# Reading a minibinder's interface with an Mrr domain protein

Our starting design is a 93-residue minibinder that lays its second and third helices, with neighboring loops, against its target. That target is a restriction endonuclease type IV Mrr domain-containing protein from unclassified Candidatus Bathyarchaeota, possibly just one domain of it. All structures and binding outcomes here are computed, and none has been measured.

Target sequence: MSLIELTVEYFKAVGYDVRRDVELQGRWNIRWKFDLLLEDDFGLLRGVWIRNWKRTVGVNVVLMLDRASEDVGLGKPLLIANGFSISAYAYATRRGIELLTFEEILGFLRKSAMMPHRYIPE

Starting binder: DELEEEIAEIERIIERFRKNGHITREDAQQLFQFLNRMAQREDEDEDYDPEYARRMQNLFEGVIYALEYYEFRFGFGDDERRRRRRRRRRRRQ

A model of the two together, with the target as the first chain:
């Protein structure tokens, strides 16, 4: 199971309806791509970027996600990665942007499903 | 190259904004287009030169500040209400 598929499983388990590879038209005549679009029970939409990078994700990516999400009129976005810089966390906290690591997602899935240890992240 | 020319153009916009406090709608759209282009360029295996990375961080911080200023000053957070008011005034005249 790929990291993307595990991420989708996580959001479904948390209670979201999940769509993949969504492109939305912004108010600046700009189209923004989101790896996932989440819908909660109230119809609120949240955009997700997934960055499976070896290096930590810096504040630049969080800033771009924040602007992309606001441009298309979505709720608070999420960014999924292996790790984030201190400045990324600081900005995300101030703006209400949720940062999750793949390790956190796997930890949740193991607890919830008593997942076999044979699951190996890529 | 083409990317360096775009970065220099964005830097000029930010410099003018910092010096004069002026940012147009066309400038703001250009800054958003830049962010969109850079978001699509992010690559898993891209190596960052430390000097380039510092330049880009400083630039993105400037871009975000200018966009936040534009939205505050010209009401992009409340743009729908302002656009409706402006459209109504124009129709009445």
């Amino acid at each position: 199971m790929s990291l993307i598929e595990l991420t989708v499983e996580y959001f479904k388990a948390v209670g979201y309806d999940v769509r993949r590879d969504v492109e939305l038209q912004g108010r600046w005549n700009i189209r923004w791509k989101f790896d996932l679009l989440l819908e909660d029970d109230f119809g609120l939409l949240r955009g997700v970027w997934i960055r499976n990078w070896k290096r930590t994700v810096g504040v630049n990516v969080v800033l771009m996600l924040d602007r992309a999400s606001e441009d298309v009129g979505l709720g608070k976005p999420l960014l999924i990665a292996n790790g984030f810089s201190i400045s990324a966390y600081a900005y995300a906290t101030r703006r209400g942007i949720e940062l999750l690591t793949f390790e956190e997602i796997l930890g949740f899935l193991r607890k919830s499903a008593m997942m076999p240890h044979r699951y190996i992240p890529e | 190259d083409e990317l360096e020319e775009e970065i220099a153009e964005i830097e000029r916009i930010i410099e003018r904004f910092r010096k004069n406090g002026h940012i147009t709608r066309e400038d703001a759209q250009q800054l958003f287009q830049f962010l969109n282009r850079m978001a699509q360029r992010e690559d898993e295996d891209e190596d960052y030169d430390p000097e380039y990375a510092r330049r880009m961080q400083n630039l993105f911080e400037g871009v975000i500040y200018a966009l936040e200023y534009y939205e505050f000053r010209f009401g992009f957070g409340d743009d729908e209400r302002r656009r409706r008011r402006r459209r109504r005034r124009r129709r009445r005249q």

Binder helix 2 runs past target W28, I30, W32 and W49. Helix 3 meets a target helix bearing N60, L63, M64 and R67, while the loop between the two binder helices reaches target W53 and R55. Each round changes the baseline, our best binder so far.

## 1. N36Q+Q57P+D79S

Binder N36 rests on target I30 and W32 and hydrogen-bonds to the R31 backbone. Binder Q57 grazes target V59 and N60, and D79 has no lasting partner.

The variant is predicted to bind more weakly. Q36 preserves the asparagine's contacts, while P57 and S79 hold nothing steadily. Proline may disturb helix 3, though we cannot separate the changes.

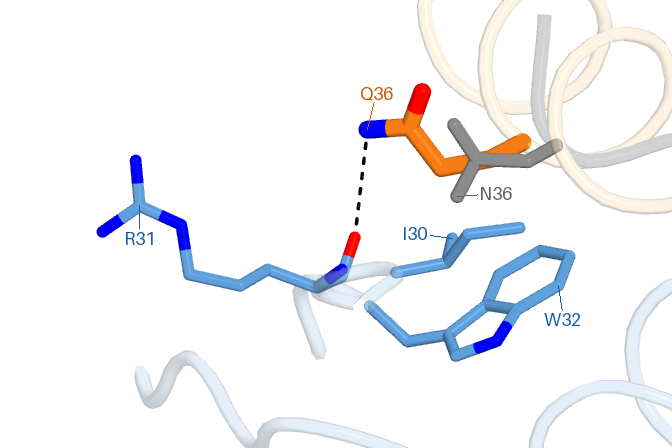
N36Q beside target I30, R31 and W32, with the old side chain gray, the new one orange and target residues blue, as in all the close-ups. Each close-up shows one of several predicted models, with close polar atoms joined by dashes; the text follows the consensus of the predictions, so the two can differ.

## 2. N36Y+Q57H

We again replace N36, bonded to the target's R31 backbone, and Q57, at the edge of target V59 and N60.

Computed binding goes down. The binder shifts, and H57 meets target V59, but Y36 keeps only target W32. Losing the backbone bond may contribute.

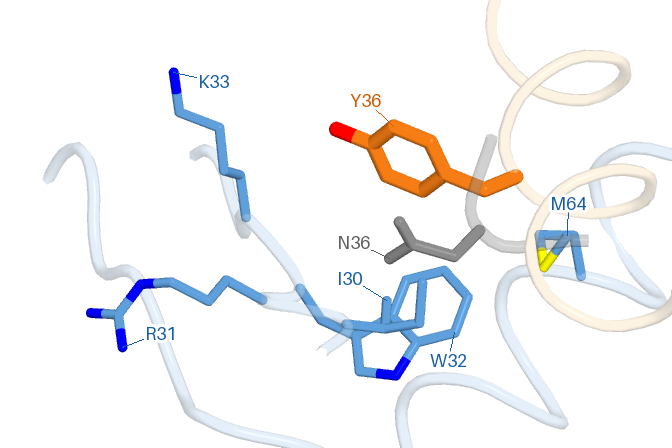
N36Y with target I30, R31, W32, K33 and M64.

## 3. M38E

Binder M38 only brushes target M64.

The design ranks about level, and the baseline stands. Glutamate brushes the same residue, so there seems little contact to lose.

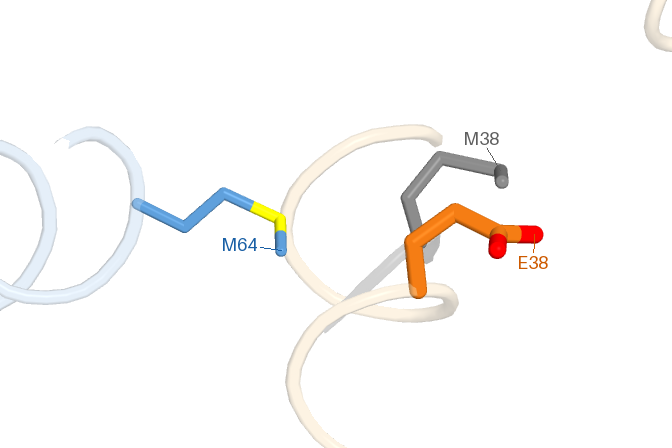
M38E beside target M64.

## 4. Q57R

Now Q57, lightly touching target V59 and N60, changes alone.

Predicted binding holds steady, and we keep glutamine. Arginine merely skims target N60, apparently finding no use for its charge.

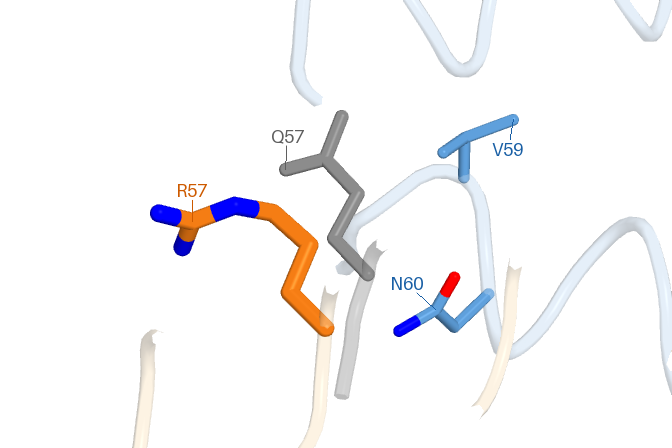
Q57R near target V59 and N60.

## 5. E44L

Binder E44, in the connecting loop, lies against target W53.

The change is computed to be neutral and is set aside. Leucine leaves W53 and just reaches target N60, suggesting the original contact is dispensable.

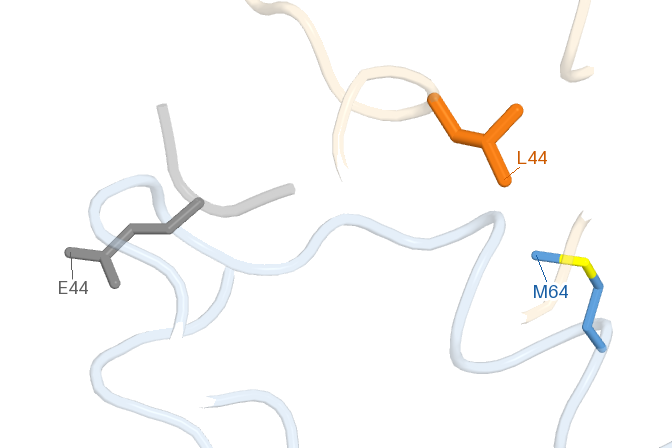
E44L near target M64, with the old binder laid onto the new pose.

## 6. A53E

Binder A53, on helix 3, makes no persistent contact with the target.

This design is predicted to bind more tightly, and A53E enters the baseline. Glutamate forms a salt bridge with target R55, a charge pairing unavailable to alanine and a likely source of the gain.

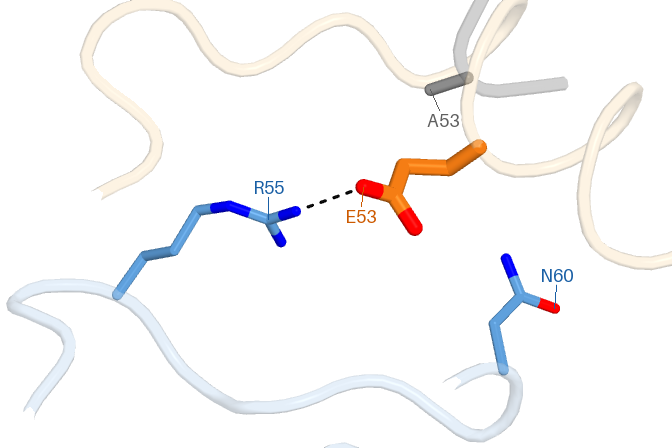
A53E with target R55 and N60.

## 7. A39Q+I64F

Binder A39 touches target W49 and M64, and its backbone hydrogen-bonds to target R51. Binder I64 now scarcely reaches target L63.

Computed binding goes up sharply, and we carry both changes forward. Q39 retains W49 and the R51 bond, adds target W32, and hydrogen-bonds to the backbone of target R31 and K33. F64 nestles among target W28, L63, M64 and R67.

An amide suits exposed strand backbone, and a broad ring can cover a greasy patch, so either could help. The binder also repositions, with E53 now beside target V59 and S85.

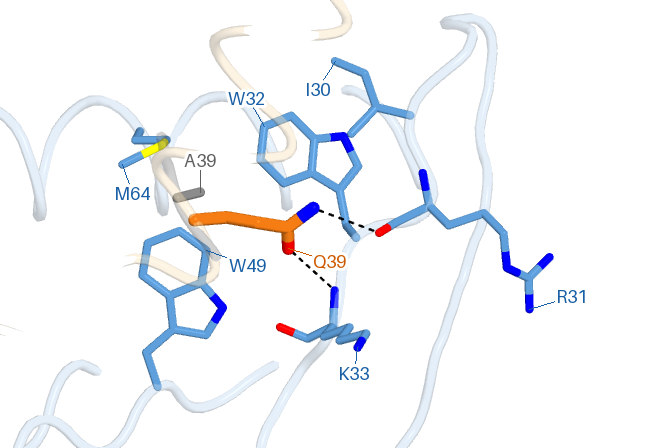
A39Q among target I30, R31, W32, K33, W49 and M64.

## 8. F32L+D43T+E53Y

Binder F32 covers target W28, N29 and I30. Binder D43 touches target W53 and salt-bridges to R55. Binder E53 lies on target G58 and V59, hydrogen-bonding to the V59 backbone and S85.

The variant ranks far lower, and the model cannot place it reliably. Removing both acidic groups may be costly, but we have no trustworthy contacts to check.

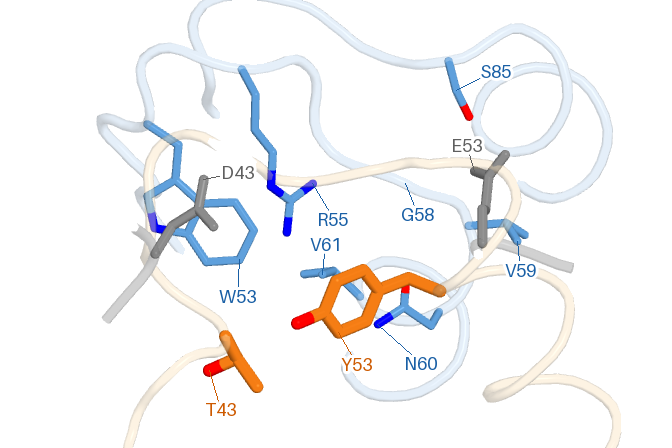
E53Y and D43T, laid onto the earlier pose, with target W53, R55, G58, V59, N60, V61 and S85.

## 9. D43E+E53D

Here the acid paired with target R55 lengthens, and the one bonded to target V59 and S85 shortens.

Computed binding is essentially unchanged, so the baseline stays. E43 keeps the salt bridge and D53 keeps those hydrogen bonds. A carboxylate of either length appears to serve.

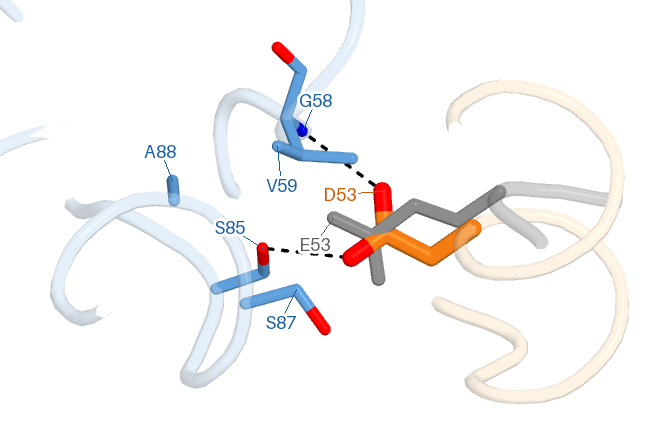
E53D with target G58, V59, S85, S87 and A88.

## 10. E61L+F64V

Binder E61 leans on target L63, and F64 spans target W28, L63, M64 and R67.

Together these changes are predicted to impair binding. L61 still meets L63, but V64 loses W28 and M64, and the pose moves. Valine is probably too small for this patch.

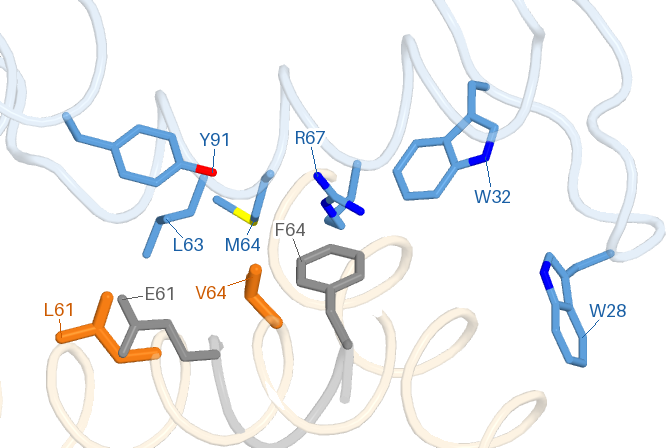
F64V and E61L with target W28, W32, L63, M64, R67 and Y91.

## 11. L67V

Binder L67, on helix 3, makes only glancing contact with target W28.

The design is predicted to bind much more weakly. V67 grazes target R67, while binder F32, M38 and Q39 lose contacts elsewhere, including the bond to target R51. The direct contact hardly explains so large a fall. Perhaps leucine supports the binder's own packing, and beta-branched valine suits the helix less well.

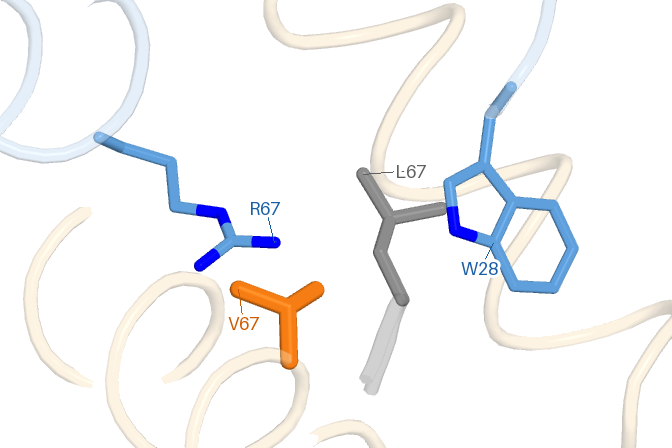
L67V between target W28 and R67.

## 12. M38E

We return to binder M38, which now sits more fully against target M64.

The ranking hardly moves, and methionine stays. Glutamate maintains the contact, plausibly through its methylene groups.

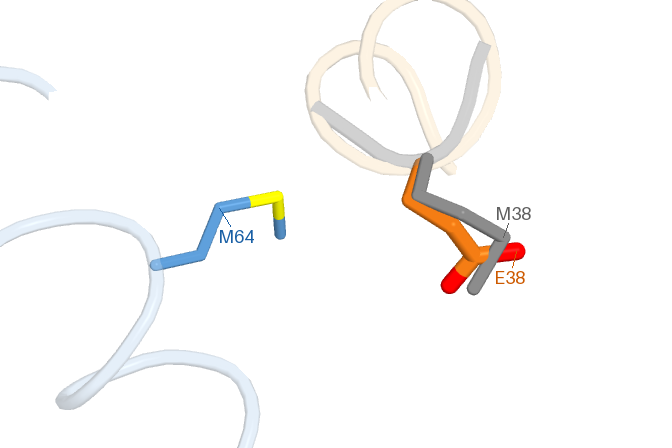
M38E against target M64.

## 13. E46W

Binder E46, in the loop, just skims target R55.

Predicted binding is much the same, and the baseline holds. Tryptophan also only skims R55, so its extra surface seems to go unused.

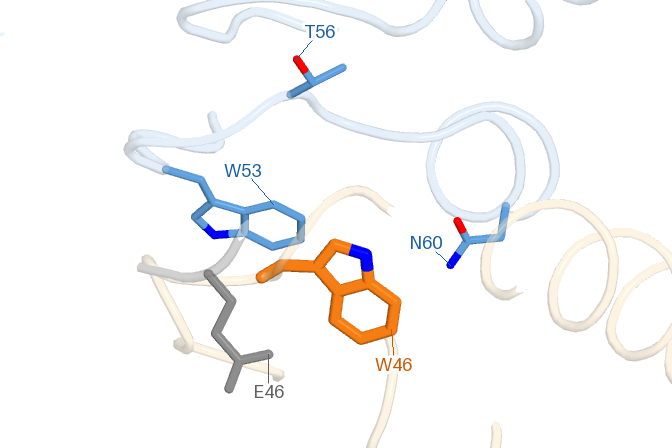
E46W with target W53, T56 and N60, the old binder laid onto the new pose.

## 14. E53H+F60L+F64M

Binder E53 bonds to target V59 and S85, F60 rests on target N60 and M64, and F64 fills the patch beside target W28.

The combination is computed to be strongly unfavorable. In a shifted pose, H53 trades its partners for target N60, L60 adds target L63, and M64 of the binder reaches only target L63 and R67. Losing the acid's bonds and the rings' breadth could both matter.

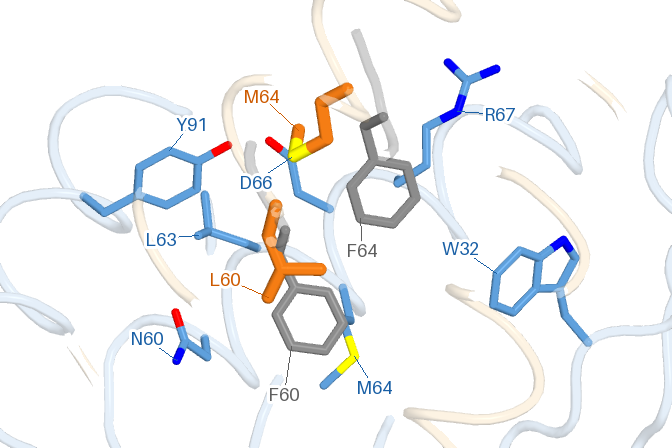
F64M and F60L with target W32, N60, L63, M64, D66, R67 and Y91.

## 15. D45E+F60W

Binder D45 salt-bridges to target K54, while F60 contacts target N60 and M64.

This variant ranks lower. E45 exchanges the bridge for target W53 and a backbone bond to R55. W60 adds target L63, but binder Q39 loses target K33 and W49. The larger ring may unsettle its surroundings, or the missing bridge may be responsible.

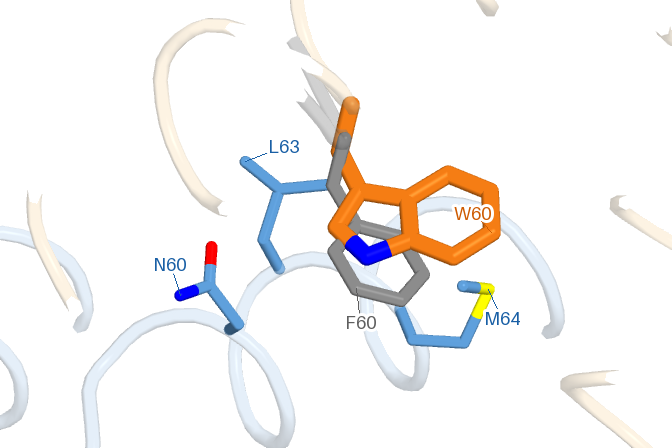
F60W against target N60, L63 and M64.

## 16. F32L+M38R+F60L

Binder F32 lies across target W28, N29 and I30. Both M38 and F60 contact target M64, with F60 also on N60.

Computed binding drops steeply. L32 loses N29, R38 barely reaches M64, and L60 adds target L63. Binder Q39 also loses target W49 and R51. As in rounds 14 and 15, replacing F60 accompanies a disturbed Q39, which hints at coupling without establishing it.

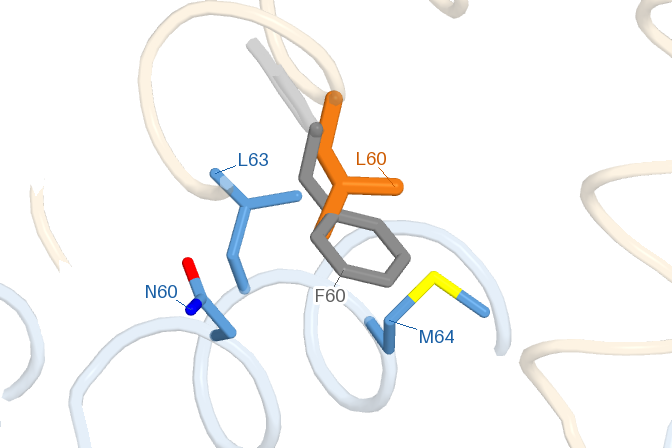
F60L with target N60, L63 and M64.

## 17. L35Y+E53K+F64P

Binder L35 sits on target I30 and W32, E53 bonds to target V59 and S85, and F64 covers the patch around target L63 and M64.

These changes are predicted to impair binding severely, and no dependable pose emerges. Charge reversal, a proline within helix 3 and crowding by tyrosine are all possible causes.

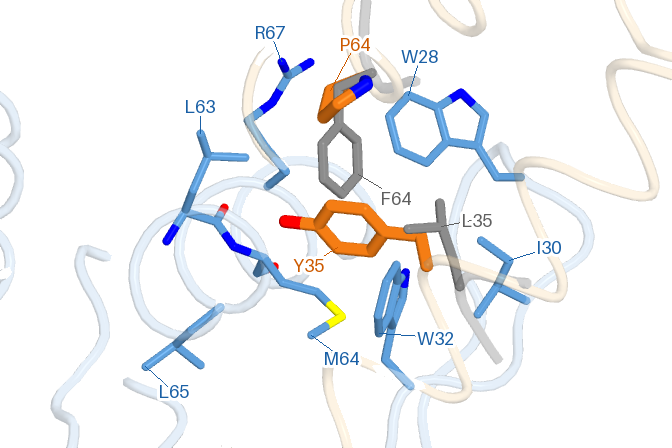
F64P and L35Y, laid onto the earlier pose, with target W28, I30, W32, L63, M64, L65 and R67.

## 18. F32Q+D43E+Q57F

Binder F32 contacts target W28, N29 and I30, D43 touches target W53 and pairs with R55, and Q57 now rests on target V59.

The design is predicted to bind more tightly, and all three changes join the baseline. F57 spreads over target V59, N60, L63 and Y91. Q32 keeps I30 and hydrogen-bonds to the W28 backbone, while E43 loses the salt bridge and only grazes W53. The new aromatic packing is an appealing explanation, but it is not isolated from the other changes.

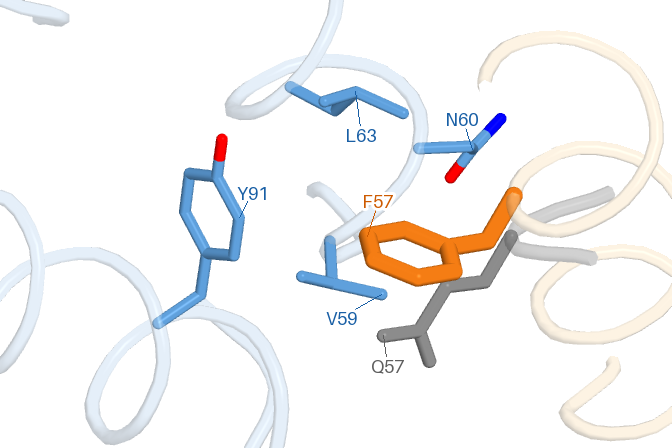
Q57F with target V59, N60, L63 and Y91.

## What this target wants

The best design carries F32Q+A39Q+D43E+A53E+Q57F+I64F. It ranks far higher than the start, with a confidently predicted interface.

Final binder: DELEEEIAEIERIIERFRKNGHITREDAQQLQQFLNRMQQREEEDEDYDPEYERRMFNLFEGVFYALEYYEFRFGFGDDERRRRRRRRRRRRQ

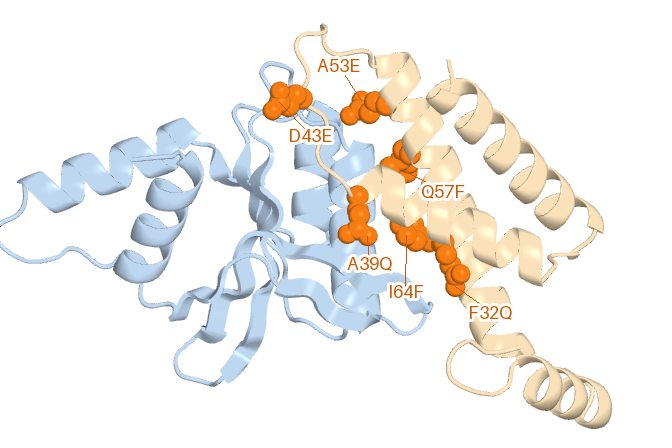
The whole final complex, with the target pale blue, the binder pale orange and side chains that differ from the start as orange spheres.

The predictions favor phenylalanines at binder positions 57, 60 and 64, covering the target helix from V59 to R67 and reaching target Y91, W28 and W32. They also favor polar groups that meet target backbone: Q39 at R31 and K33, Q32 at W28, and an acid at binder position 53 beside target V59 and S85. Binder L35 supplies hydrophobic contact with target I30 and W32. Most of this evidence comes from combined changes, although A53E and L67V each stand alone.

The predictions argue for keeping binder L67, despite its modest target contact. They caution against shrinking F64, replacing F60, removing the acid at 53 or putting proline in helix 3. The single changes at binder positions 38, 44 and 46 make little computed difference, and bulk or charge appears to help only where it finds a matching partner on the target.